# Editing an antibody against a bacterial four-helix bundle

The target is a four-helix bundle protein from bacteria: MGEINRDIYERCVRFSEVAVAVLRKLKPDYIDRVLIVQLVRSATSVGANMMEASESVSKRDFVNRLSIALKEAKESRYWIKLLAVTHSEVESLLVESDEIVKILATIKRRYLLATQV

The starting binder is an antibody Fv with a heavy and a light chain: VH: QVQLVQSGAEVKKPGASVKVSCKASGYISTFSEISWVRQAPGQGIEWMGWITFKVPFTNYAQKVQGRVTMTTDRSTSTAYMDLRSLRSDDTAVYYCARTDLGSEGSGSPTPGMDVWGQGTTVTVSS VL: DVVMTQSPLSLPVTLGQPASISCRSSQSDEDIDLFYGLNWFQQRPGQSPRRLIYKGSNRASGVPDRFSGSGSGTDFTLKISRVEAEDVGFYYCMQFGIVSDTFGGGTKVEIK

Modelled complex:
């Protein structure tokens, strides 16, 4: 199977790595630099909060961490949309960010009303 | 490739319990679920519930709430469905199926039952 | 509670002709996540179900391209462009959801 992104937090780490590689190749103006800083912060926060959610001992903490991860994924998508206006190089990041948002939204929706075992 | 292998057929009397196992081979992600469904003779598919392997969550269908317990054993990658207080209308083929909310790579995340067990026939008769 | 309504319940078809199966969700499909969770399954006689379509329109691995899924609003469709003898069996839509994973009532496809 070559590279395996079997878990969403691993996928978020991979997303961050690809984003950094793409962003290193851009010729950013001063506005782009602000967007890039925001994107790096939000994208790495997604993975961090998902890792904390996977280690949660309570439903409340799990749902809270998952909600934060989802918010940060939506924020990342927004920053990428802004960068994509002038940098077609980030279009593959936009597709992946949208998938991550869909996955996290699905996970949150799924477990919000679930019973803790 | 993930495969699900279920325990063998069971014949039970009304009032008894049955415990069906579902052993998963292959990789299990953080948000892997094992869903249980059943299909009475000549009938459609009825969802019974699901349980996660690595995070501690479950959800049961209202019709079987209070009579079903789903558990997992991570050391053996096995899920269990325990149905109690059996009635004749519990006669069905019971299936387990996997959902993996966290996978990607060559396959996109695939919400839904992407891998199915072979089925376990449970017959409840006097 | 989500109810998934399939039609028709029985679908006799001629070999080589197209077939179409409808599925309607009782919930609004304004939420992209609901369409993201729409699945179609095939159950051949005597076999376990297998997934044909996920995420509304994506074919599962090994599924022939004569199968396609589509949808708009609360209405979803599975199409078989040219029915083959091996397509005989039952077809189920399923909504991967919050409260339940709700199956449609099924559609029997048979050769007339």
């Amino acid at each position: 199977m070559g590279e395996i992104n079997r878990d969403i937090y691993e996928r978020c780490v991979r997303f961050s790595e690809v984003a950094v590689a793409v962003l290193r190749k851009l010729k950013p103006d001063y506005i782009d630099r602000v967007l890039i800083v925001q994107l790096v912060r939000s994208a790495t926060s997604v993975g961090a909060n998902m890792m904390e959610a996977s280690e949660s001992v309570s439903k409340r903490d799990f749902v809270n961490r998952l909600s934060i991860a989802l918010k940060e994924a939506k924020e990342s998508r927004y920053w990428i949309k802004l960068l994509a206006v002038t940098h077609s190089e980030v279009e593959s990041l936009l597709v992946e960010s949208d998938e991550i948002v869909k996955i996290l939204a699905t996970i949150k929706r799924r477990y919000l009303l679930a019973t803790q075992v | 490739q993930v495969q699900l292998v279920q325990s063998g057929a069971e014949v039970k009397k009304p009032g008894a319990s049955v415990k069906v196992s579902c052993k998963a081979s292959g990789y299990i992600s953080t948000f892997s679920e094992i869903s249980w469904v059943r299909q009475a003779p000549g009938q459609g598919i009825e969802w019974m519930g699901w349980i996660t392997f690595k995070v501690p969550f479950t959800n049961y269908a209202q019709k079987v709430q209070g009579r079903v317990t789903m558990t997992t054993d991570r050391s053996t990658s096995t899920a269990y469905m325990d149905l109690r207080s059996l009635r004749s209308d519990d006669t069905a083929v019971y299936y387990c199926a996997r959902t993996d909310l966290g996978s990607e790579g060559s396959g996109s995340p695939t919400p839904g039952m992407d891998v199915w067990g072979q089925g376990t026939t449970v017959t409840v008769s006097s | 509670d989500v109810v998934m309504t399939q039609s028709p319940l029985s679908l006799p078809v001629t070999l080589g002709q197209p077939a179409s199966i409808s599925c309607r969700s009782s919930q609004s499909d304004e939420d992209i996540d609901l369409f993201y969770g729409l699945n179609w399954f095939q159950q051949r006689p005597g076999q376990s179900p297998r997934r044909l379509i996920y995420k509304g329109s994506n074919r599962a691995s090994g599924v022939p391209d004569r199968f396609s899924g589509s949808g708009s609003g609360t209405d979803f469709t599975l199409k078989i462009s040219r029915v083959e003898a091996e397509d005989v069996g039952f077809y189920y839509c399923m909504q991967f959801g919050i409260v339940s994973d709700t199956f449609g009532g099924g559609t029997k496809v048979e050769i007339k």

The site lies mainly on the target's last helix, from Lys102 to Tyr111, along with the tail that follows and an N-terminal stretch around Arg6 to Arg11. It mixes hydrophobic side chains, such as target Ile103 and Ile107, with charged ones, such as target Arg109 and Arg110.

Binder residues are marked heavy or light and numbered sequentially along each chain, not by an antibody scheme. Each variant is compared with the parent sequence, the best design up to that point. All structures and outcomes here are computed, not measured.

## Heavy Ile51 to Val and heavy Leu101 to Val

Heavy Ile51, in CDR-H2, grazes target Val117, while heavy Leu101, in CDR-H3, rests against target Ile107 and Tyr111. Judge the variant with Val at both: does binding drop?

Prediction: No, it holds about steady, and the parent sequence stays. Heavy Val51 has no lasting contact, while heavy Val101 meets target Thr106, Ile107 and Arg110. A smaller hydrophobic side chain seems able to serve this patch.

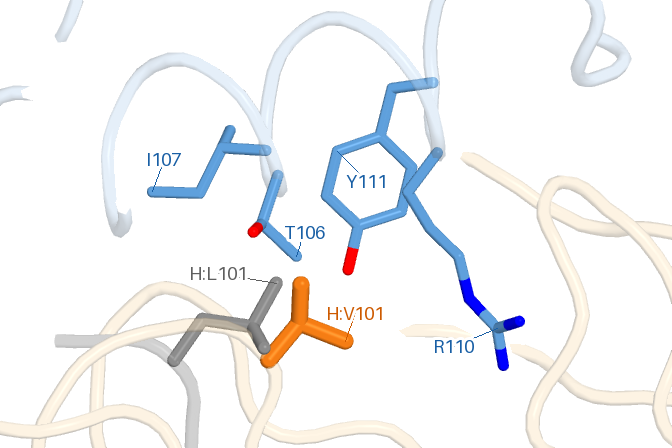
Heavy Leu101 (gray) to Val (orange), with target Thr106, Ile107, Arg110 and Tyr111 in blue. Throughout, dashed lines are the polar contacts of just the one model drawn; the text goes by what most predictions agree on, which may be fewer bonds.

## Heavy Gly102 to Asp

Heavy Gly102, in CDR-H3, forms a backbone-to-backbone hydrogen bond with target Ile8. Does the Asp variant bind more tightly than the parent sequence?

Prediction: No, less tightly. The variant cannot be placed reliably on the target, so its contacts are unknown. Glycine may allow a close approach or a loop shape that a side chain hinders.

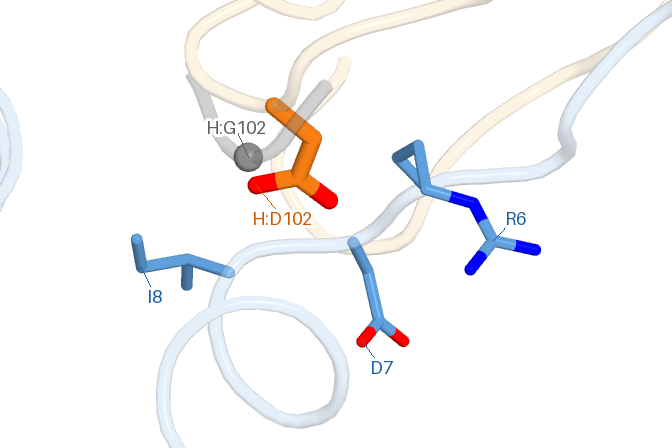
Heavy Gly102 to Asp, with target Arg6, Asp7 and Ile8.

## Light Ser100 to Pro

Light Ser100, in CDR-L3, has no consistent contact with the target. Is an edit to Pro worth it?

Prediction: Probably, yes. A gain in binding is expected, and the edit joins the parent sequence. Light Pro100 also stays clear of the target, but contacts shift elsewhere. Heavy Phe57 reaches target Gln116, heavy Asn59 hydrogen-bonds to the backbone of target Leu113, and light Asp31 forms a salt bridge with target Lys74. Heavy Glu33 and light Gly97 lose hydrogen bonds, and light Ile98 leaves target Arg109. Proline restricts the backbone, so it may help indirectly by shaping the loop.

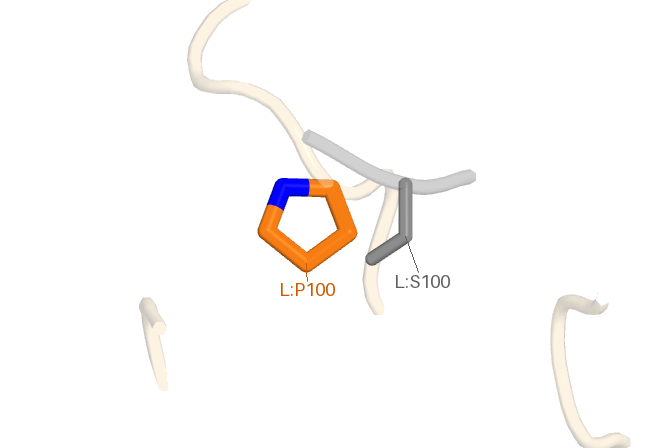
Light Ser100 to Pro, with no target residue near enough to draw.

## Heavy Gly102 to Arg

In the new parent sequence, heavy Gly102 only brushes target Asn5 through Ile8. Judge the Arg variant: does binding drop?

Prediction: Yes, it drops, and the edit is set aside. Heavy Arg102 lies against target Arg6, while light Tyr36 loses target Glu99 and Lys102, and light Lys55 loses its salt bridge to that glutamate. Since Asp and Arg both do worse, limited room or backbone shape is a likelier cause than charge.

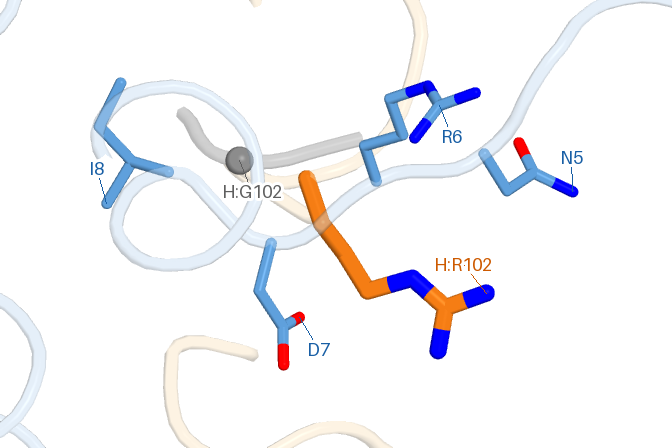
Heavy Gly102 to Arg, with target Asn5, Arg6, Asp7 and Ile8.

## Heavy Thr30 to Trp and heavy Gly102 to Gln

Heavy Thr30, in CDR-H1, hydrogen-bonds to target Asp7, and heavy Gly102 skims the same stretch. With Trp and Gln in their respective places, does the variant bind more tightly?

Prediction: No, far less tightly, and neither edit is kept. No dependable model of the complex emerges. Bulky Trp probably cannot reproduce the small hydroxyl's bond, and glycine is again lost, but the two effects cannot be separated.

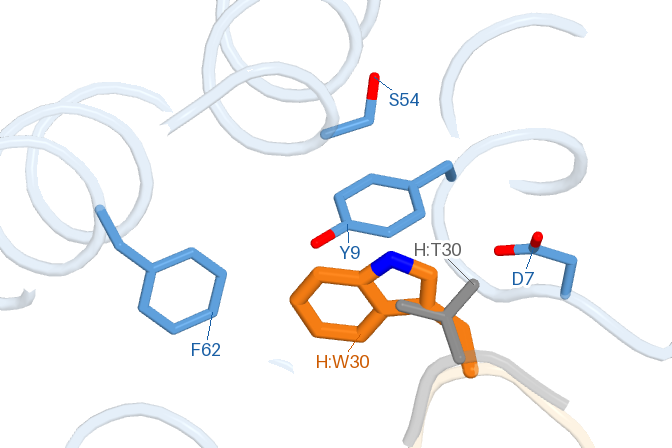
Heavy Thr30 to Trp, with target Asp7, Tyr9, Ser54 and Phe62.

## Light Tyr36 to Asp and light Val99 to Tyr

Light Tyr36, in CDR-L1, hydrogen-bonds to target Glu99 and leans on target Lys102. Light Val99, in CDR-L3, touches target Arg110. Is it worth changing the first to Asp and the second to Tyr?

Prediction: Probably not; binding is expected to fall, so the parent sequence stands. How this variant sits is uncertain. Asp might be repelled by target Glu99, or Tyr might crowd the helix.

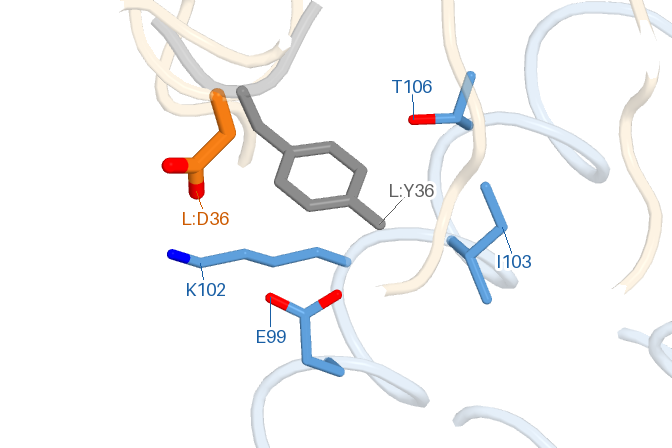
Light Tyr36 to Asp, with the variant laid onto the earlier design's pose beside target Glu99, Lys102, Ile103 and Thr106.

## Heavy Pro56 to Asp

Heavy Pro56, in CDR-H2, sits against target Val117, and their backbones share a hydrogen bond. Judge the Asp variant: does binding drop?

Prediction: Yes, it drops, and Pro stays. The modelled placement is too doubtful to give contacts. Proline plausibly holds the backbone ready to pair with the target's tail, and its ring suits a valine better than a carboxylate does.

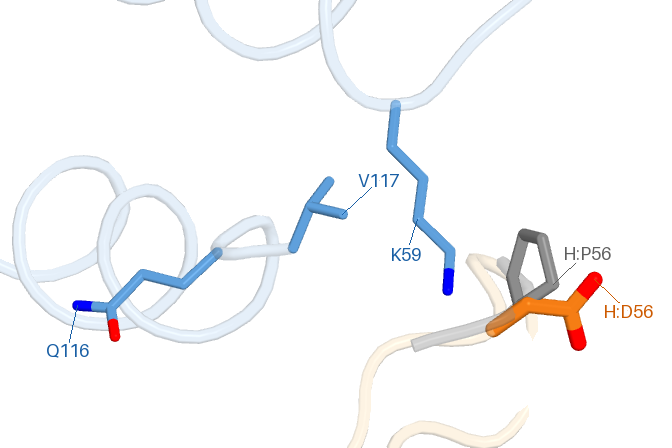
Heavy Pro56 to Asp, with target Lys59, Gln116 and Val117.

## Light Val99 to Pro

Light Val99 touches target Arg110 and directly precedes light Pro100. Does the variant with Pro here too bind more tightly than the parent sequence?

Prediction: Yes, more tightly, and the edit is carried forward. Light Pro99 lies across target Arg109, Arg110 and Leu113, although heavy Asn59 gives up its hydrogen bond to that leucine. Broader nonpolar contact and a stiffer loop may both contribute.

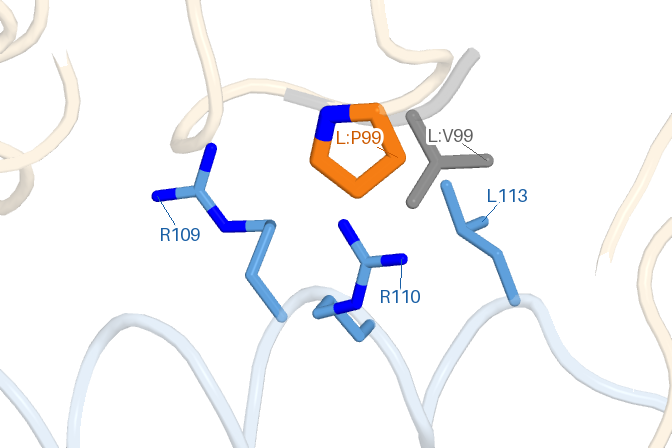
Light Val99 to Pro, with target Arg109, Arg110 and Leu113.

## Heavy Pro109 to Ala and light Pro99 to Val

Heavy Pro109, in CDR-H3, touches target Arg11 and Glu99, and light Pro99 covers target Arg109, Arg110 and Leu113. Is it worth making the first Ala while returning the second to Val?

Prediction: Not for binding; little change is expected, and the parent sequence stays. Heavy Ala109 meets target Ile103, while light Val99 reaches only target Arg110. Heavy Glu33 also settles against that arginine, and heavy Glu104 leaves target Arg6. Because Val is the poorer residue at light 99 when compared alone, Ala may be making up the difference.

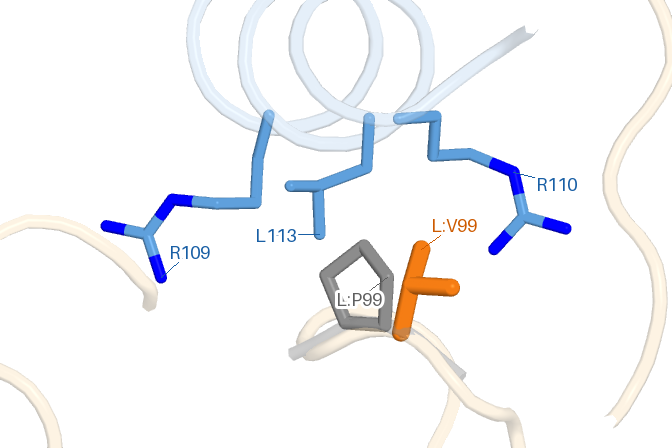
Light Pro99 to Val, with target Arg109, Arg110 and Leu113.

## Light Lys55 to Asn

Light Lys55, in CDR-L2, forms a salt bridge with target Glu99. Judge the Asn variant: does binding drop?

Prediction: Yes, it drops sharply, and Lys is retained. There is no trustworthy pose to inspect. Asn is shorter and neutral, so loss of the charge pair is a likely cause.

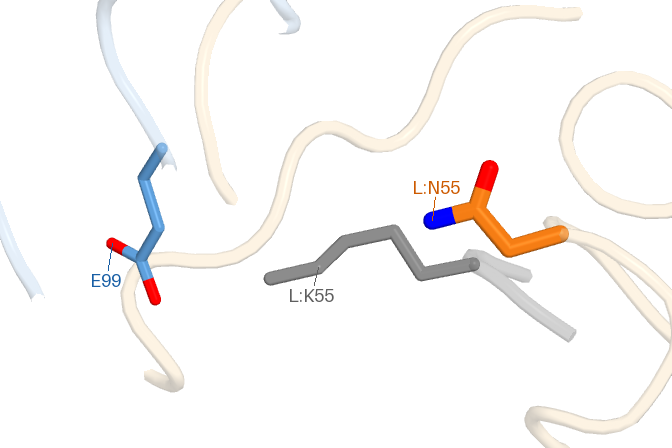
Light Lys55 to Asn, with target Glu99.

## Light Tyr36 to Ile

Light Tyr36 now lies along target Glu99, Lys102 and Ile103, still hydrogen-bonded to the glutamate. Does the Ile variant bind more tightly than the parent sequence?

Prediction: No, far less tightly, so the edit is discarded. Light Ile36 keeps no hold on the target. Light Asp29 loses its salt bridge to target Arg109, light Ile32 leaves target Ala105, and heavy Pro109 leaves target Arg11. Ile appears to give up the ring's contacts and disturb CDR-L1 with little in return.

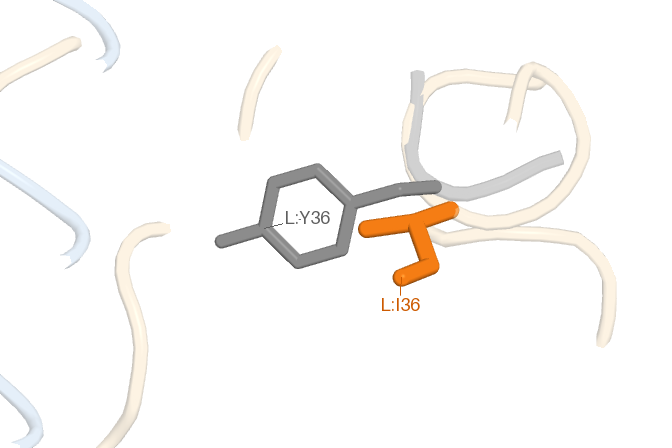
Light Tyr36 to Ile, with the old binder laid onto the new pose and no target residue near enough to draw.

## Light Asp29 to Gly and light Tyr36 to Leu

In CDR-L1, light Asp29 pairs with the charge of target Arg109, and light Tyr36 covers target Glu99, Lys102 and Ile103. Are Gly at the first and Leu at the second worth it?

Prediction: Probably not; binding is expected to fall, and neither is kept. Neither new residue engages the target steadily, and light Asp33 loses its salt bridge to target Lys102. A loosened CDR-L1 is a plausible explanation, though either edit could be responsible.

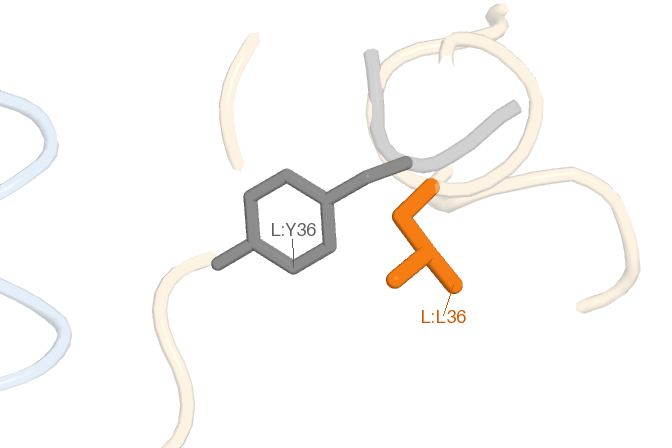
Light Tyr36 to Leu, with the old binder laid onto the new pose and no target residue within drawing range.

## Heavy Pro109 to Ala and light Tyr36 to Pro

Heavy Pro109 touches target Arg11 and Glu99, while light Tyr36 hydrogen-bonds to that glutamate and meets target Lys102 and Ile103. Judge the variant with heavy Ala109 and light Pro36: does binding drop?

Prediction: No, it climbs, and both edits enter the parent sequence. Heavy Ala109 touches target Ile103 and hydrogen-bonds through its backbone to target Glu99, presumably using the amide hydrogen that proline lacks. Heavy Gly107 gains a backbone hydrogen bond to target Arg11, and light Asp33 a salt bridge to target Lys74, while light Ile32 leaves target Ala105 and Arg109.

Light Pro36 has no lasting contact, but neighbouring light Phe35 lies on the patch the tyrosine used to cover. The loops may have rearranged in a way that makes Tyr dispensable. Light Pro36 is not tested alone, so the gain belongs to the pair.

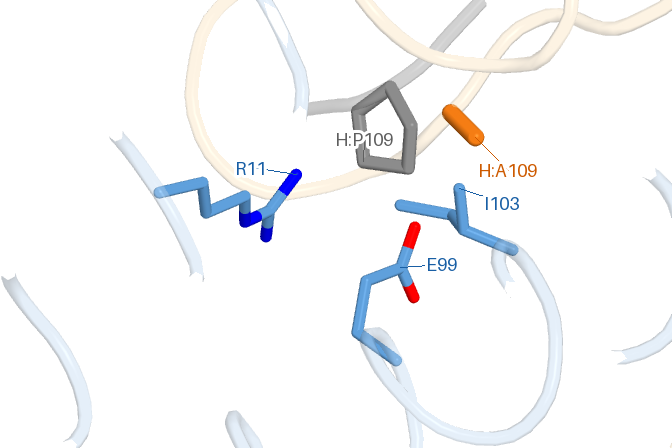
Heavy Pro109 to Ala, with target Arg11, Glu99 and Ile103.

## Heavy Thr58 to Val and light Phe35 to Asn

Heavy Thr58, in CDR-H2, pairs backbones with target Thr115 and touches target Val117. Light Phe35, in CDR-L1, covers target Glu99, Lys102 and Ile103. With Val and Asn in their respective places, does the variant bind more tightly?

Prediction: No, less tightly, and the parent sequence stands. Heavy Val58 preserves the threonine's contacts, but light Asn35 comes away from the target and heavy Ala109 loses its bond to target Glu99. This points toward the missing ring, without isolating it.

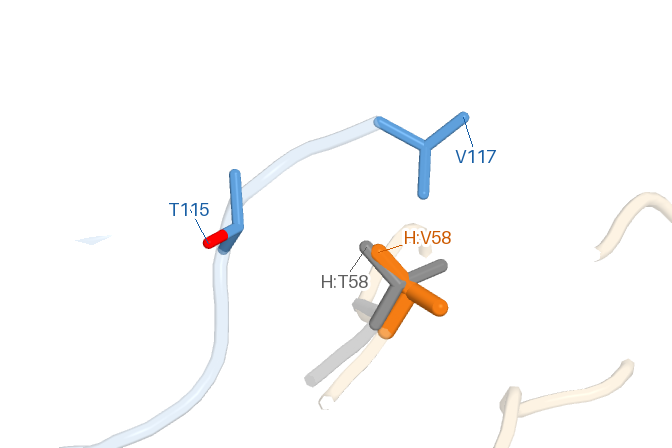
Heavy Thr58 to Val, with target Thr115 and Val117.

## Light Phe35 to Met

Light Phe35 spreads its ring over target Glu99, Lys102 and Ile103. Is an edit to Met worth it?

Prediction: Probably not; binding is expected to fall steeply, and Phe stays. Light Met35 finds no stable contact, and heavy Gly107 and Ala109 lose their backbone hydrogen bonds to the target. Heavy Arg98 also ends up near the like charge of target Arg6. Hydrophobicity alone seems insufficient here; a flat, rigid ring may also help seat CDR-H3.

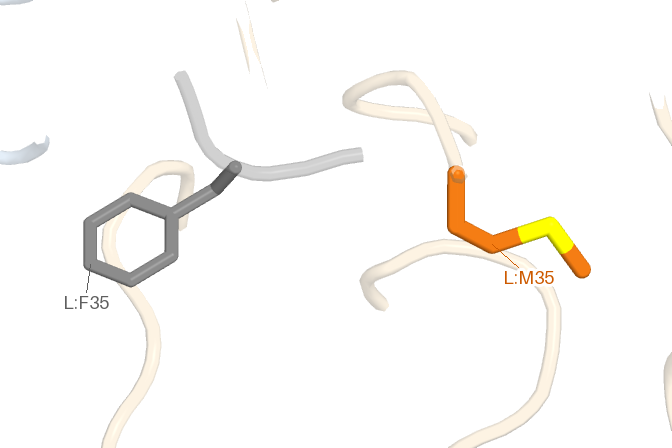
Light Phe35 to Met, with the old binder laid onto the new pose and no target residue close enough to show.

## The resulting design

The best design combines heavy Pro109 to Ala with light Tyr36 to Pro, light Val99 to Pro and light Ser100 to Pro: VH: QVQLVQSGAEVKKPGASVKVSCKASGYISTFSEISWVRQAPGQGIEWMGWITFKVPFTNYAQKVQGRVTMTTDRSTSTAYMDLRSLRSDDTAVYYCARTDLGSEGSGSATPGMDVWGQGTTVTVSS VL: DVVMTQSPLSLPVTLGQPASISCRSSQSDEDIDLFPGLNWFQQRPGQSPRRLIYKGSNRASGVPDRFSGSGSGTDFTLKISRVEAEDVGFYYCMQFGIPPDTFGGGTKVEIK

It is predicted to bind far better than the starting antibody, with moderate confidence in the modelled interface.

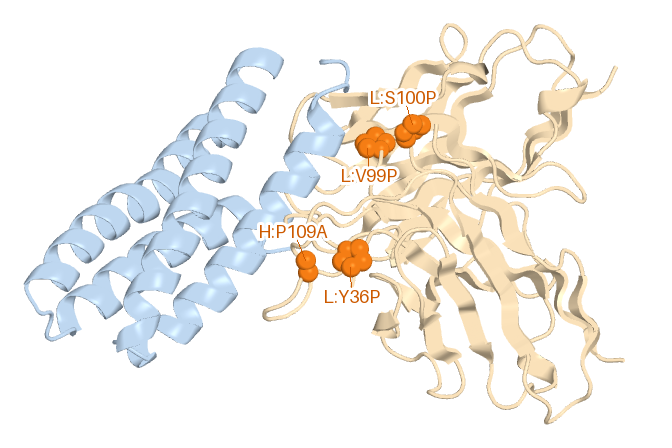
The whole final complex, with the target pale blue, the binder pale orange and side chains that differ from the start as orange spheres.

## What does this target want from a binder?

The predictions favor a hydrophobic centre, with heavy Phe31, Trp50 and Phe57 around target Tyr111, and Leu or Val at heavy 101 against target Ile107. Acidic residues border it: heavy Glu33 and light Asp101 pair with target Arg110, light Asp29 with target Arg109, and light Asp33 with target Lys74 and Arg77.

Over target Glu99, Lys102 and Ile103, they favor an aromatic ring, supplied first by light Tyr36 and finally by light Phe35. Nearby they favor a positive Lys at light 55 and Ala at heavy 109, whose backbone can bond to target Glu99. Proline is preferred at light 99, light 100 and heavy 56, probably in part for loop shape. Beside the target's N-terminal stretch, small residues fare best: heavy Gly102 and, less certainly, heavy Thr30.

The predictions argue against adding a side chain at heavy 102, putting Asp at heavy 56, neutralizing light Lys55, or removing the contacting CDR-L1 ring without another to cover its patch.